The target is a DUF4625 domain-containing protein from Gemmatimonadota, possibly just one domain of it: MSLALICGCAVVLAGCEEERTGGEVVGPLGGPRVAESVLALEVIDGVPVGITDIFVQGEDVHLWVHWEDLDPPHEAEAVWFDPSAEQVGFTVLEIRGRAAEQITVFTLELTQFSETGRWDVELYLDGEFQRSHSFLVVDILPG

The starting design is a 77-residue minibinder: NVYQSEEELGPGIIIYYAKQPKKPTKKVLLQFLLFEILVEEGLKMGMSEEDVTRLVKEIVSKMSEEEIEEMLRILLQ

A model of the two together, with the target as the first chain:
Amino acid sequence: MSLALICGCAVVLAGCEEERTGGEVVGPLGGPRVAESVLALEVIDGVPVGITDIFVQGEDVHLWVHWEDLDPPHEAEAVWFDPSAEQVGFTVLEIRGRAAEQITVFTLELTQFSETGRWDVELYLDGEFQRSHSFLVVDILPG
Amino acid sequence: NVYQSEEELGPGIIIYYAKQPKKPTKKVLLQFLLFEILVEEGLKMGMSEEDVTRLVKEIVSKMSEEEIEEMLRILLQ
Repeated sequence: MSLALICGCAVVLAGCEEERTGGEVVGPLGGPRVAESVLALEVIDGVPVGITDIFVQGEDVHLWVHWEDLDPPHEAEAVWFDPSAEQVGFTVLEIRGRAAEQITVFTLELTQFSETGRWDVELYLDGEFQRSHSFLVVDILPG
Repeated sequence: NVYQSEEELGPGIIIYYAKQPKKPTKKVLLQFLLFEILVEEGLKMGMSEEDVTRLVKEIVSKMSEEEIEEMLRILLQ
């Protein structure tokens, strides 16, 4: 057994420690998942810019989602709720590309008359709830 | 009317975009209609678009649900 194998085991143990963390499930790929999702003011060249959960009337709300371990085709859905908890719409994306890692962006356009207060967006993949985000919409003309 | 588009960002990475047109409530719809009616004349009177927006919000904020529905009926005839 070479010293390189022993050092390789130490480095591999750092990587393999993912499989030994029994209290927090950090293991092999368990199928399609959201690796990251954020709300942002813009998406530029696939990158969320101005990550925030506070928006002004008249701004666009972008839900940027980074998927991992996809096995396309999939149907991704964002469901938008206003401050009255009424569903005001939904956006459906068909993920057709073969890559296991892909990005989806769901956009809600606010106007100067959009309801102010707490909004929610729910994210679904193939009808299965993934997560939700809350955001605040403030008046463009406070006073 | 959902708009979907896609873009390749590099090998094996595809980004999908969709926009959701918001369905307006009756209150929001009335605010849009009143803004469209008042904005040109308001501008002629020296109001900014922000002033017109504020005026429309104030007008509608004082209306009951029944008054909103009646005004919409009149405006959309």

The site spans several target strands, which carry nonpolar residues such as V88, L93 and V105, and the loops around them, which include R96, F113 and L141. The starting binder has no reliably modelled position on this surface. All structures and binding outcomes here are computed predictions, with no measurements behind them. Each candidate makes one replacement in the working design, the best binder so far.

The first candidate is Y17→H, in the binder's second strand, where the tyrosine has no dependable contacts to start from. Predicted affinity decreases, and Y17 stays. The histidine version cannot be placed with confidence either, so contacts offer no explanation.

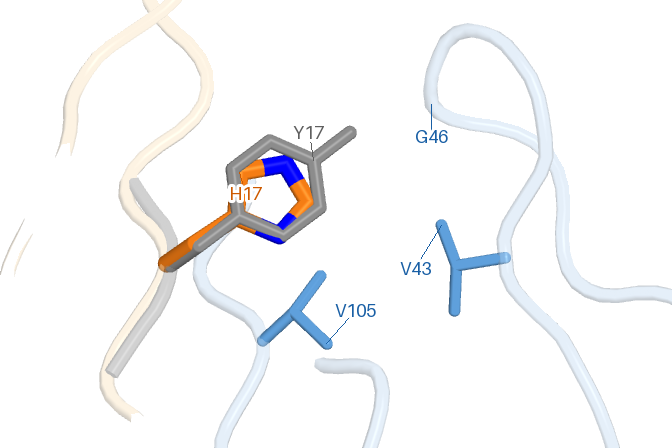
Y17→H, with the old side chain in gray, the new one in orange, and target V43, G46 and V105 in blue. Each close-up shows one of several predicted models, with close polar atoms joined by dashes; some don't hold up in repeat predictions, and the text doesn't count them.

R54→F trades a charge for an aromatic ring in the second helix, again with no known partner for the old residue. The replacement is predicted to impair binding and is dropped. The binder's placement remains uncertain, as does the cause.

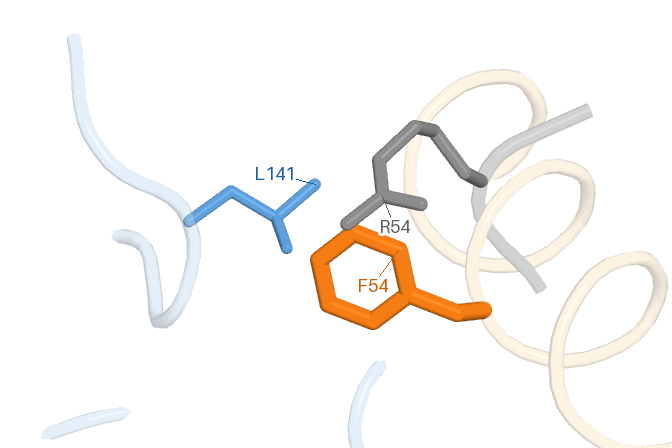
R54→F near target L141, with the old binder laid onto the new pose.

In the first strand, Q4→Y replaces a glutamine whose contacts are unresolved. Predicted affinity hardly moves, so Q4 stays. The tyrosine does rest against target L93, but a visible contact need not bring an advantage.

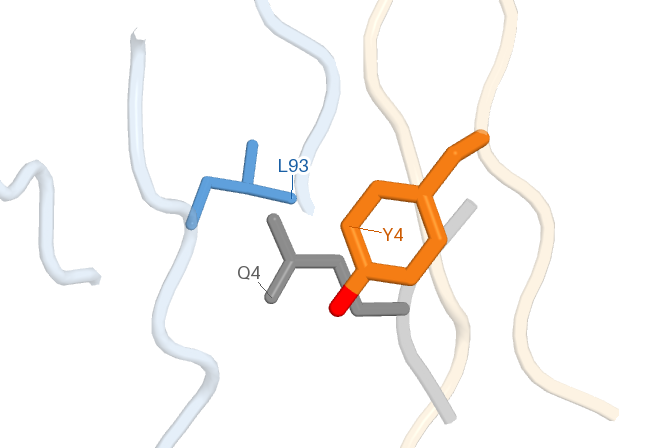
Q4→Y beside target L93, with the old binder superimposed on the new pose.

V56→I slightly enlarges a second-helix side chain that has no established target partner. The predicted effect is neutral, and the valine is retained. This candidate also fails to settle into a credible pose.

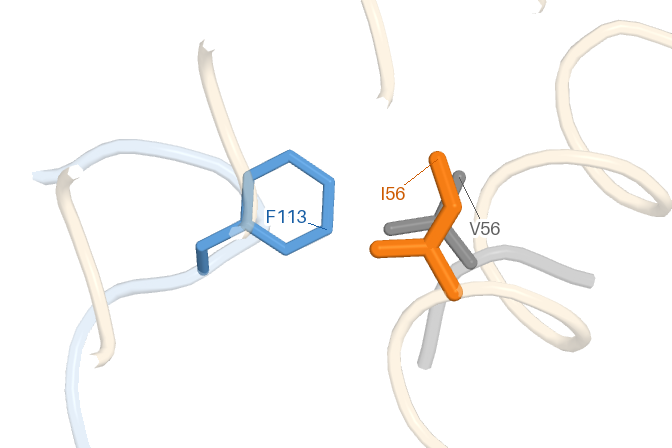
V56→I and target F113.

V2→I makes the same substitution in a loop at the binder's N-terminus, where the valine's contacts are likewise unknown. Predicted binding is about the same, leaving the working design as it is. The isoleucine lies against target T91, apparently to little benefit.

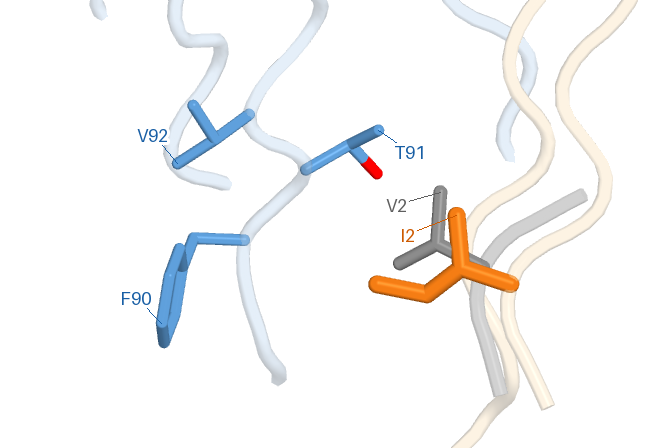
V2→I alongside target F90, T91 and V92.

F32→M swaps a rigid ring in the first helix, with no assignable contacts, for a flexible nonpolar chain. This is predicted to improve binding, and the candidate becomes the working design. The binder now has a defined pose, though M32 only grazes target F113. So faint a contact explains little; methionine may instead help the helix settle within the binder.

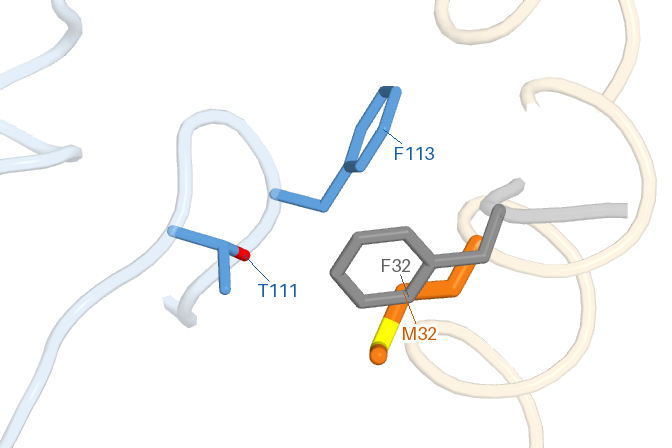
F32→M with target T111 and F113.

I14→P alters a second-strand residue that brushes target G97, Q102 and I103. The predicted effect is negative, and the replacement is discarded. The binder no longer has a trustworthy pose. Proline lacks a backbone NH and restricts the chain's shape, which probably makes it a poor fit for strand pairing here.

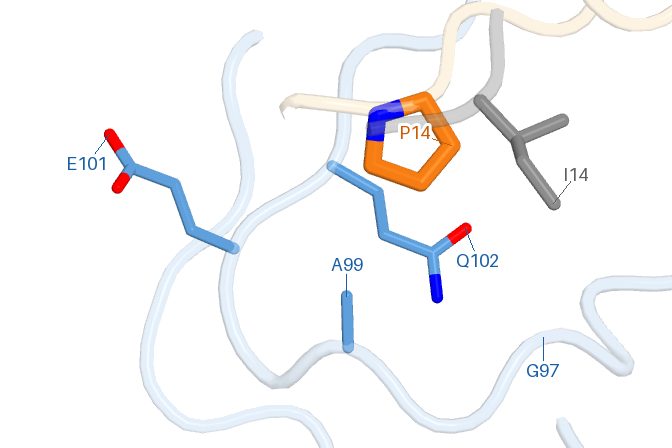
I14→P among target G97, A99, E101 and Q102.

In the loop after the second strand, K23→I replaces a lysine that just reaches target V88. Predicted affinity increases, and I23 is carried forward. Its backbone forms a hydrogen bond with the backbone of V88. The side chain cannot make that bond itself, but a branched, nonpolar residue may favor an extended shape and sit more comfortably beside the target's valine.

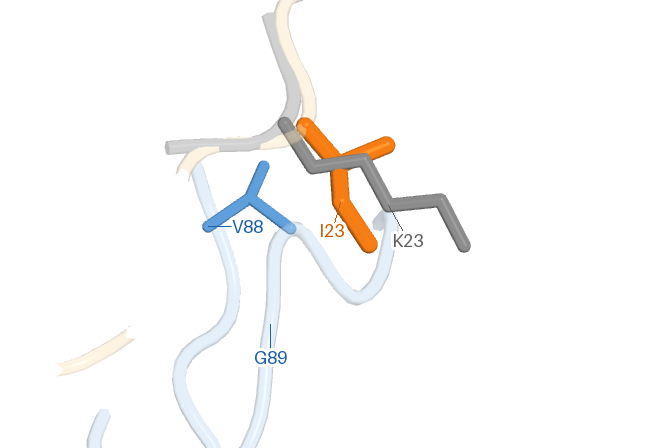
K23→I next to target V88 and G89.

Y17→E returns to the second strand, where the tyrosine now leans on target V105. Predicted affinity decreases sharply, so Y17 remains. With glutamate, no reliable pose survives. A likely reason is that a short, charged side chain covers a nonpolar patch poorly. Histidine also fared worse here, consistent with a preference for tyrosine's larger, more hydrophobic ring.

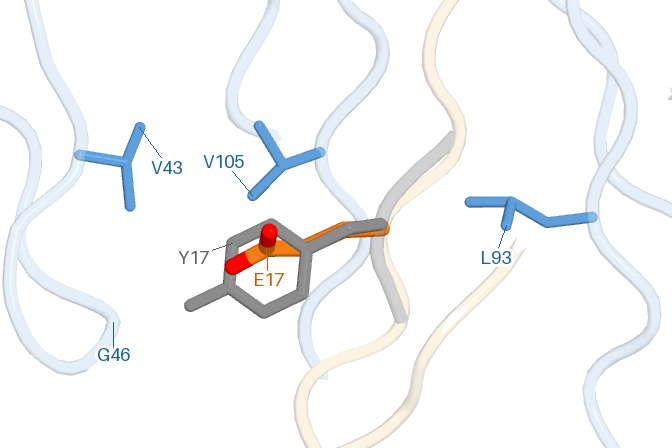
Y17→E with target V43, G46, L93 and V105.

Next door, Y16→W enlarges a ring that contacts target L93, I95 and T104. The tyrosine also hydrogen-bonds to target Q102 and the backbone of R96 and G97, while its own backbone pairs with target I103 and V105. The predicted effect is strongly negative, and Y16 is kept. The tryptophan candidate cannot be confidently positioned. Its bulkier ring has no hydroxyl, so it probably disrupts both the fit and the polar bonds.

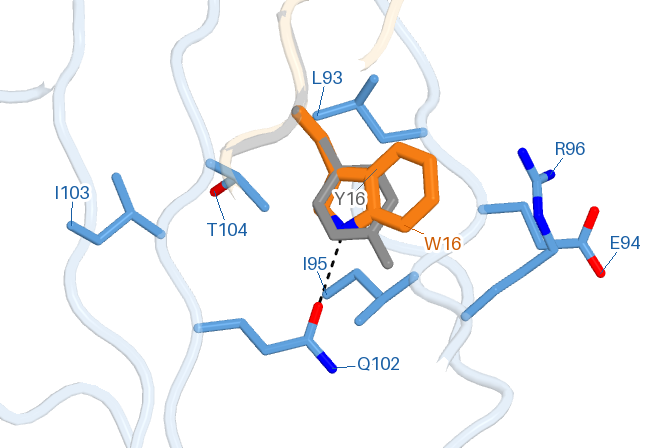
Y16→W amid target residues including L93, I95, R96, Q102 and T104.

I14→F changes a residue whose backbone, in the current working design, pairs with target I103. The replacement is predicted to improve binding and is adopted. F14 preserves that pairing, lays its ring against target G97 and adds a backbone hydrogen bond to target Q102. Nearby, binder G12 pairs with the backbone of target R98, and binder I13 meets target A99. Binder E7 also no longer sits close to the like charge of target D45. Glycine leaves room for a flat ring, which may help this whole stretch seat better.

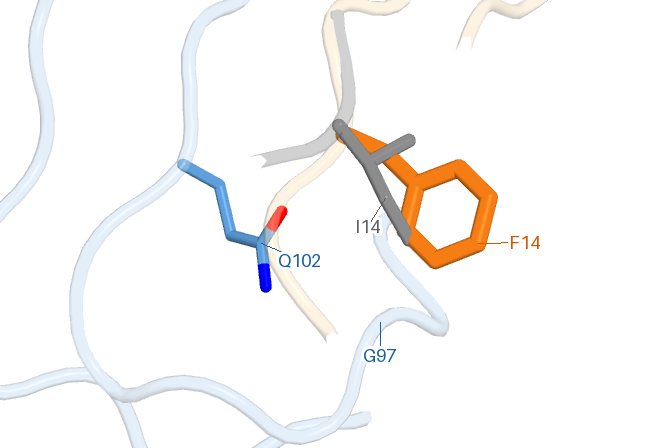
I14→F beside target G97 and Q102.

In the second helix, K57→V replaces a lysine that forms a salt bridge with target D139, hydrogen-bonds to target Q57 and the backbone of Q112, and touches target F113. Predicted affinity decreases, and the lysine stays. Valine retains only the F113 contact, suggesting that lysine's reach and charged tip both matter here.

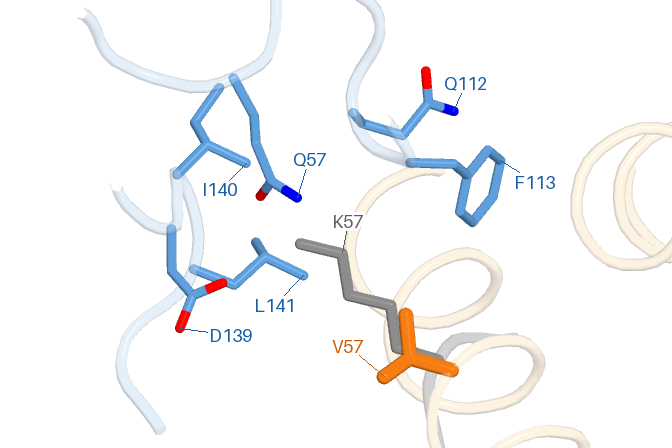
K57→V with target residues including Q57, Q112, F113 and D139.

I23→K restores the original loop residue at a point when the isoleucine only lightly touches target V88. The reversal is predicted to impair binding, so I23 remains. This time lysine makes the backbone bond to V88, so that bond alone cannot explain isoleucine's advantage. Farther away, binder G12 and I13 lose their contacts with target R98 and A99, and binder Q4 shifts its hydrogen bond from the backbone of target V92 to that of E94. Position 23 may influence how the entire strand sits.

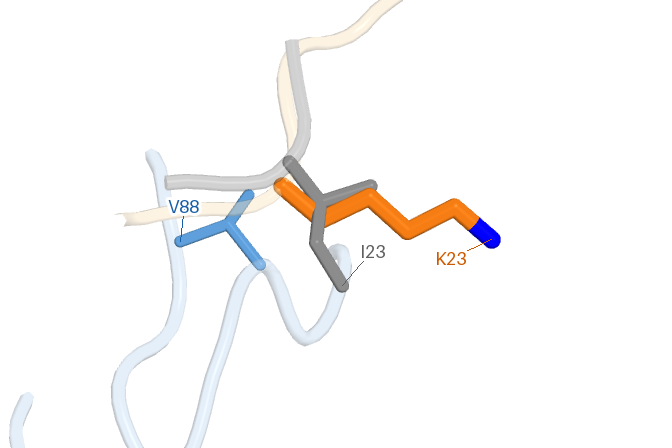
I23→K and target V88.

K22→P changes the neighboring loop residue, a lysine that lies against target E109. Predicted affinity increases greatly, and P22 joins the working design. The proline nestles among target V88, L108, L110 and W119. On either side, binder Q20 and I23 gain backbone bonds to target E109 and V88, respectively. Target Q102 gains a hydrogen bond with binder Y16 and loses one with binder G12. Proline's compact ring probably fills a hydrophobic pocket while stiffening the loop, a very different setting from the strand at position 14.

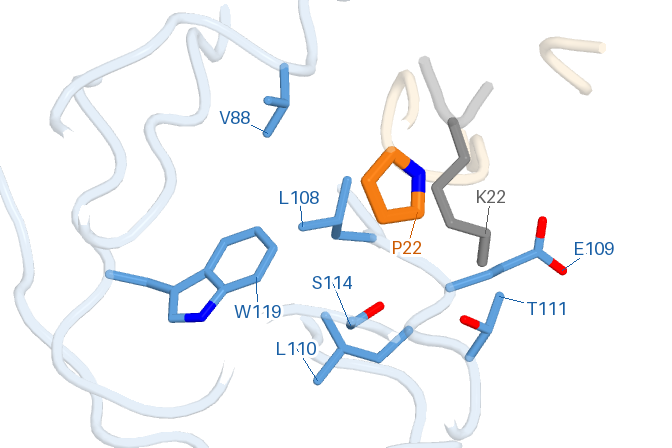
K22→P among target residues including V88, L108, E109, L110 and W119.

In the first helix, K27→G removes a side chain that makes only glancing contact with target E115. The predicted effect is large and negative, and K27 is retained. Glycine has no persistent target contact. Binder Y16 loses its hydrogen bond to target Q102, and binder A18 and Q20 stop packing against target T91, although binder Q20 and G12 pick up new hydrogen bonds. Glycine may loosen the helix and disturb the strand indirectly; losing a positive charge near E115 could also contribute.

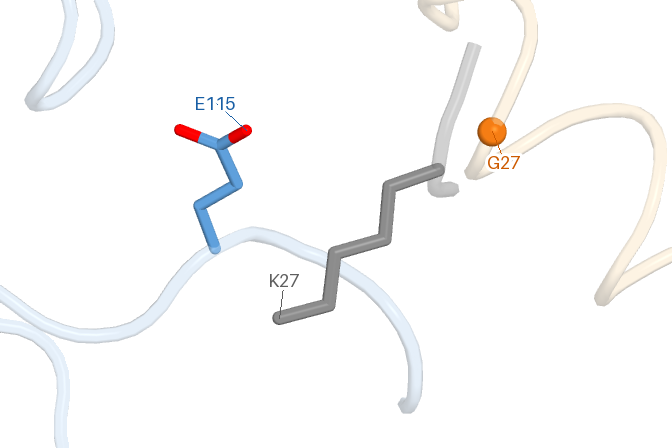
K27→G near target E115.

I23→V trims a loop residue that now both packs against target V88 and pairs with its backbone. Predicted affinity is essentially unchanged, and the working design keeps isoleucine. Valine preserves both interactions. Together with the lysine results, this suggests that branched, nonpolar character matters more here than exact size.

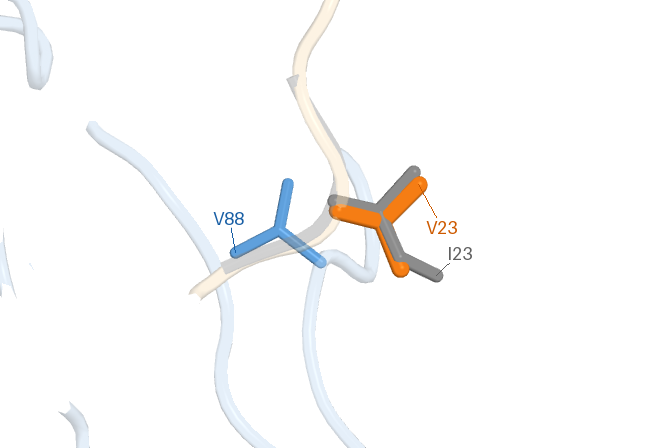
I23→V beside target V88.

The best design overall combines F32→M, K23→I, I14→F and K22→P. It has a confidently modelled interface and is predicted to bind far better than the start.

Its sequence is: NVYQSEEELGPGIFIYYAKQPPIPTKKVLLQMLLFEILVEEGLKMGMSEEDVTRLVKEIVSKMSEEEIEEMLRILLQ

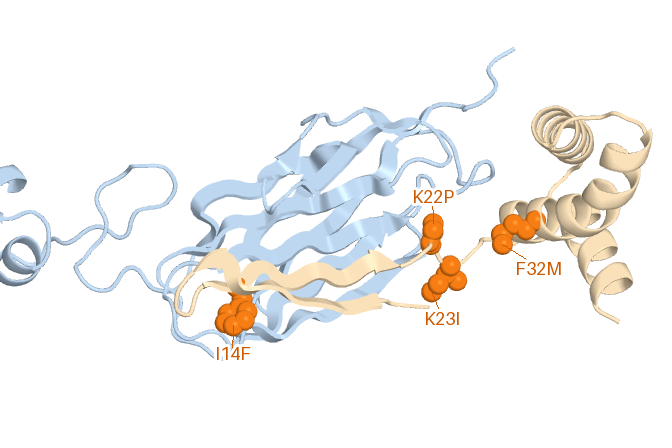
The final complex, with the target in pale blue, the binder in pale orange, and side chains that differ from the start as orange spheres.

The predictions favor a binder whose second strand pairs with the target's backbone along I103, V105, T107 and E109. That strand does best with phenylalanine at 14 against target G97, tyrosine at 16 for combined packing and hydrogen bonding, and tyrosine at 17 over target V105. In the following loop, the preference is for proline at 22, in the pocket lined by target V88, L108, L110 and W119, then isoleucine or valine at 23.

The helices supply a second modelled patch. Binder V28, Q31, F35, T53 and V56 gather around target F113, binder R54 rests on target L141, and the long, positive K57 reaches target D139. Methionine is favored over phenylalanine at binder position 32, though it makes no steady contact in the final interface. The predictions argue against proline at 14, tryptophan at 16, histidine or glutamate at 17, lysine at 22 or 23, glycine at 27, phenylalanine at 54 and valine at 57.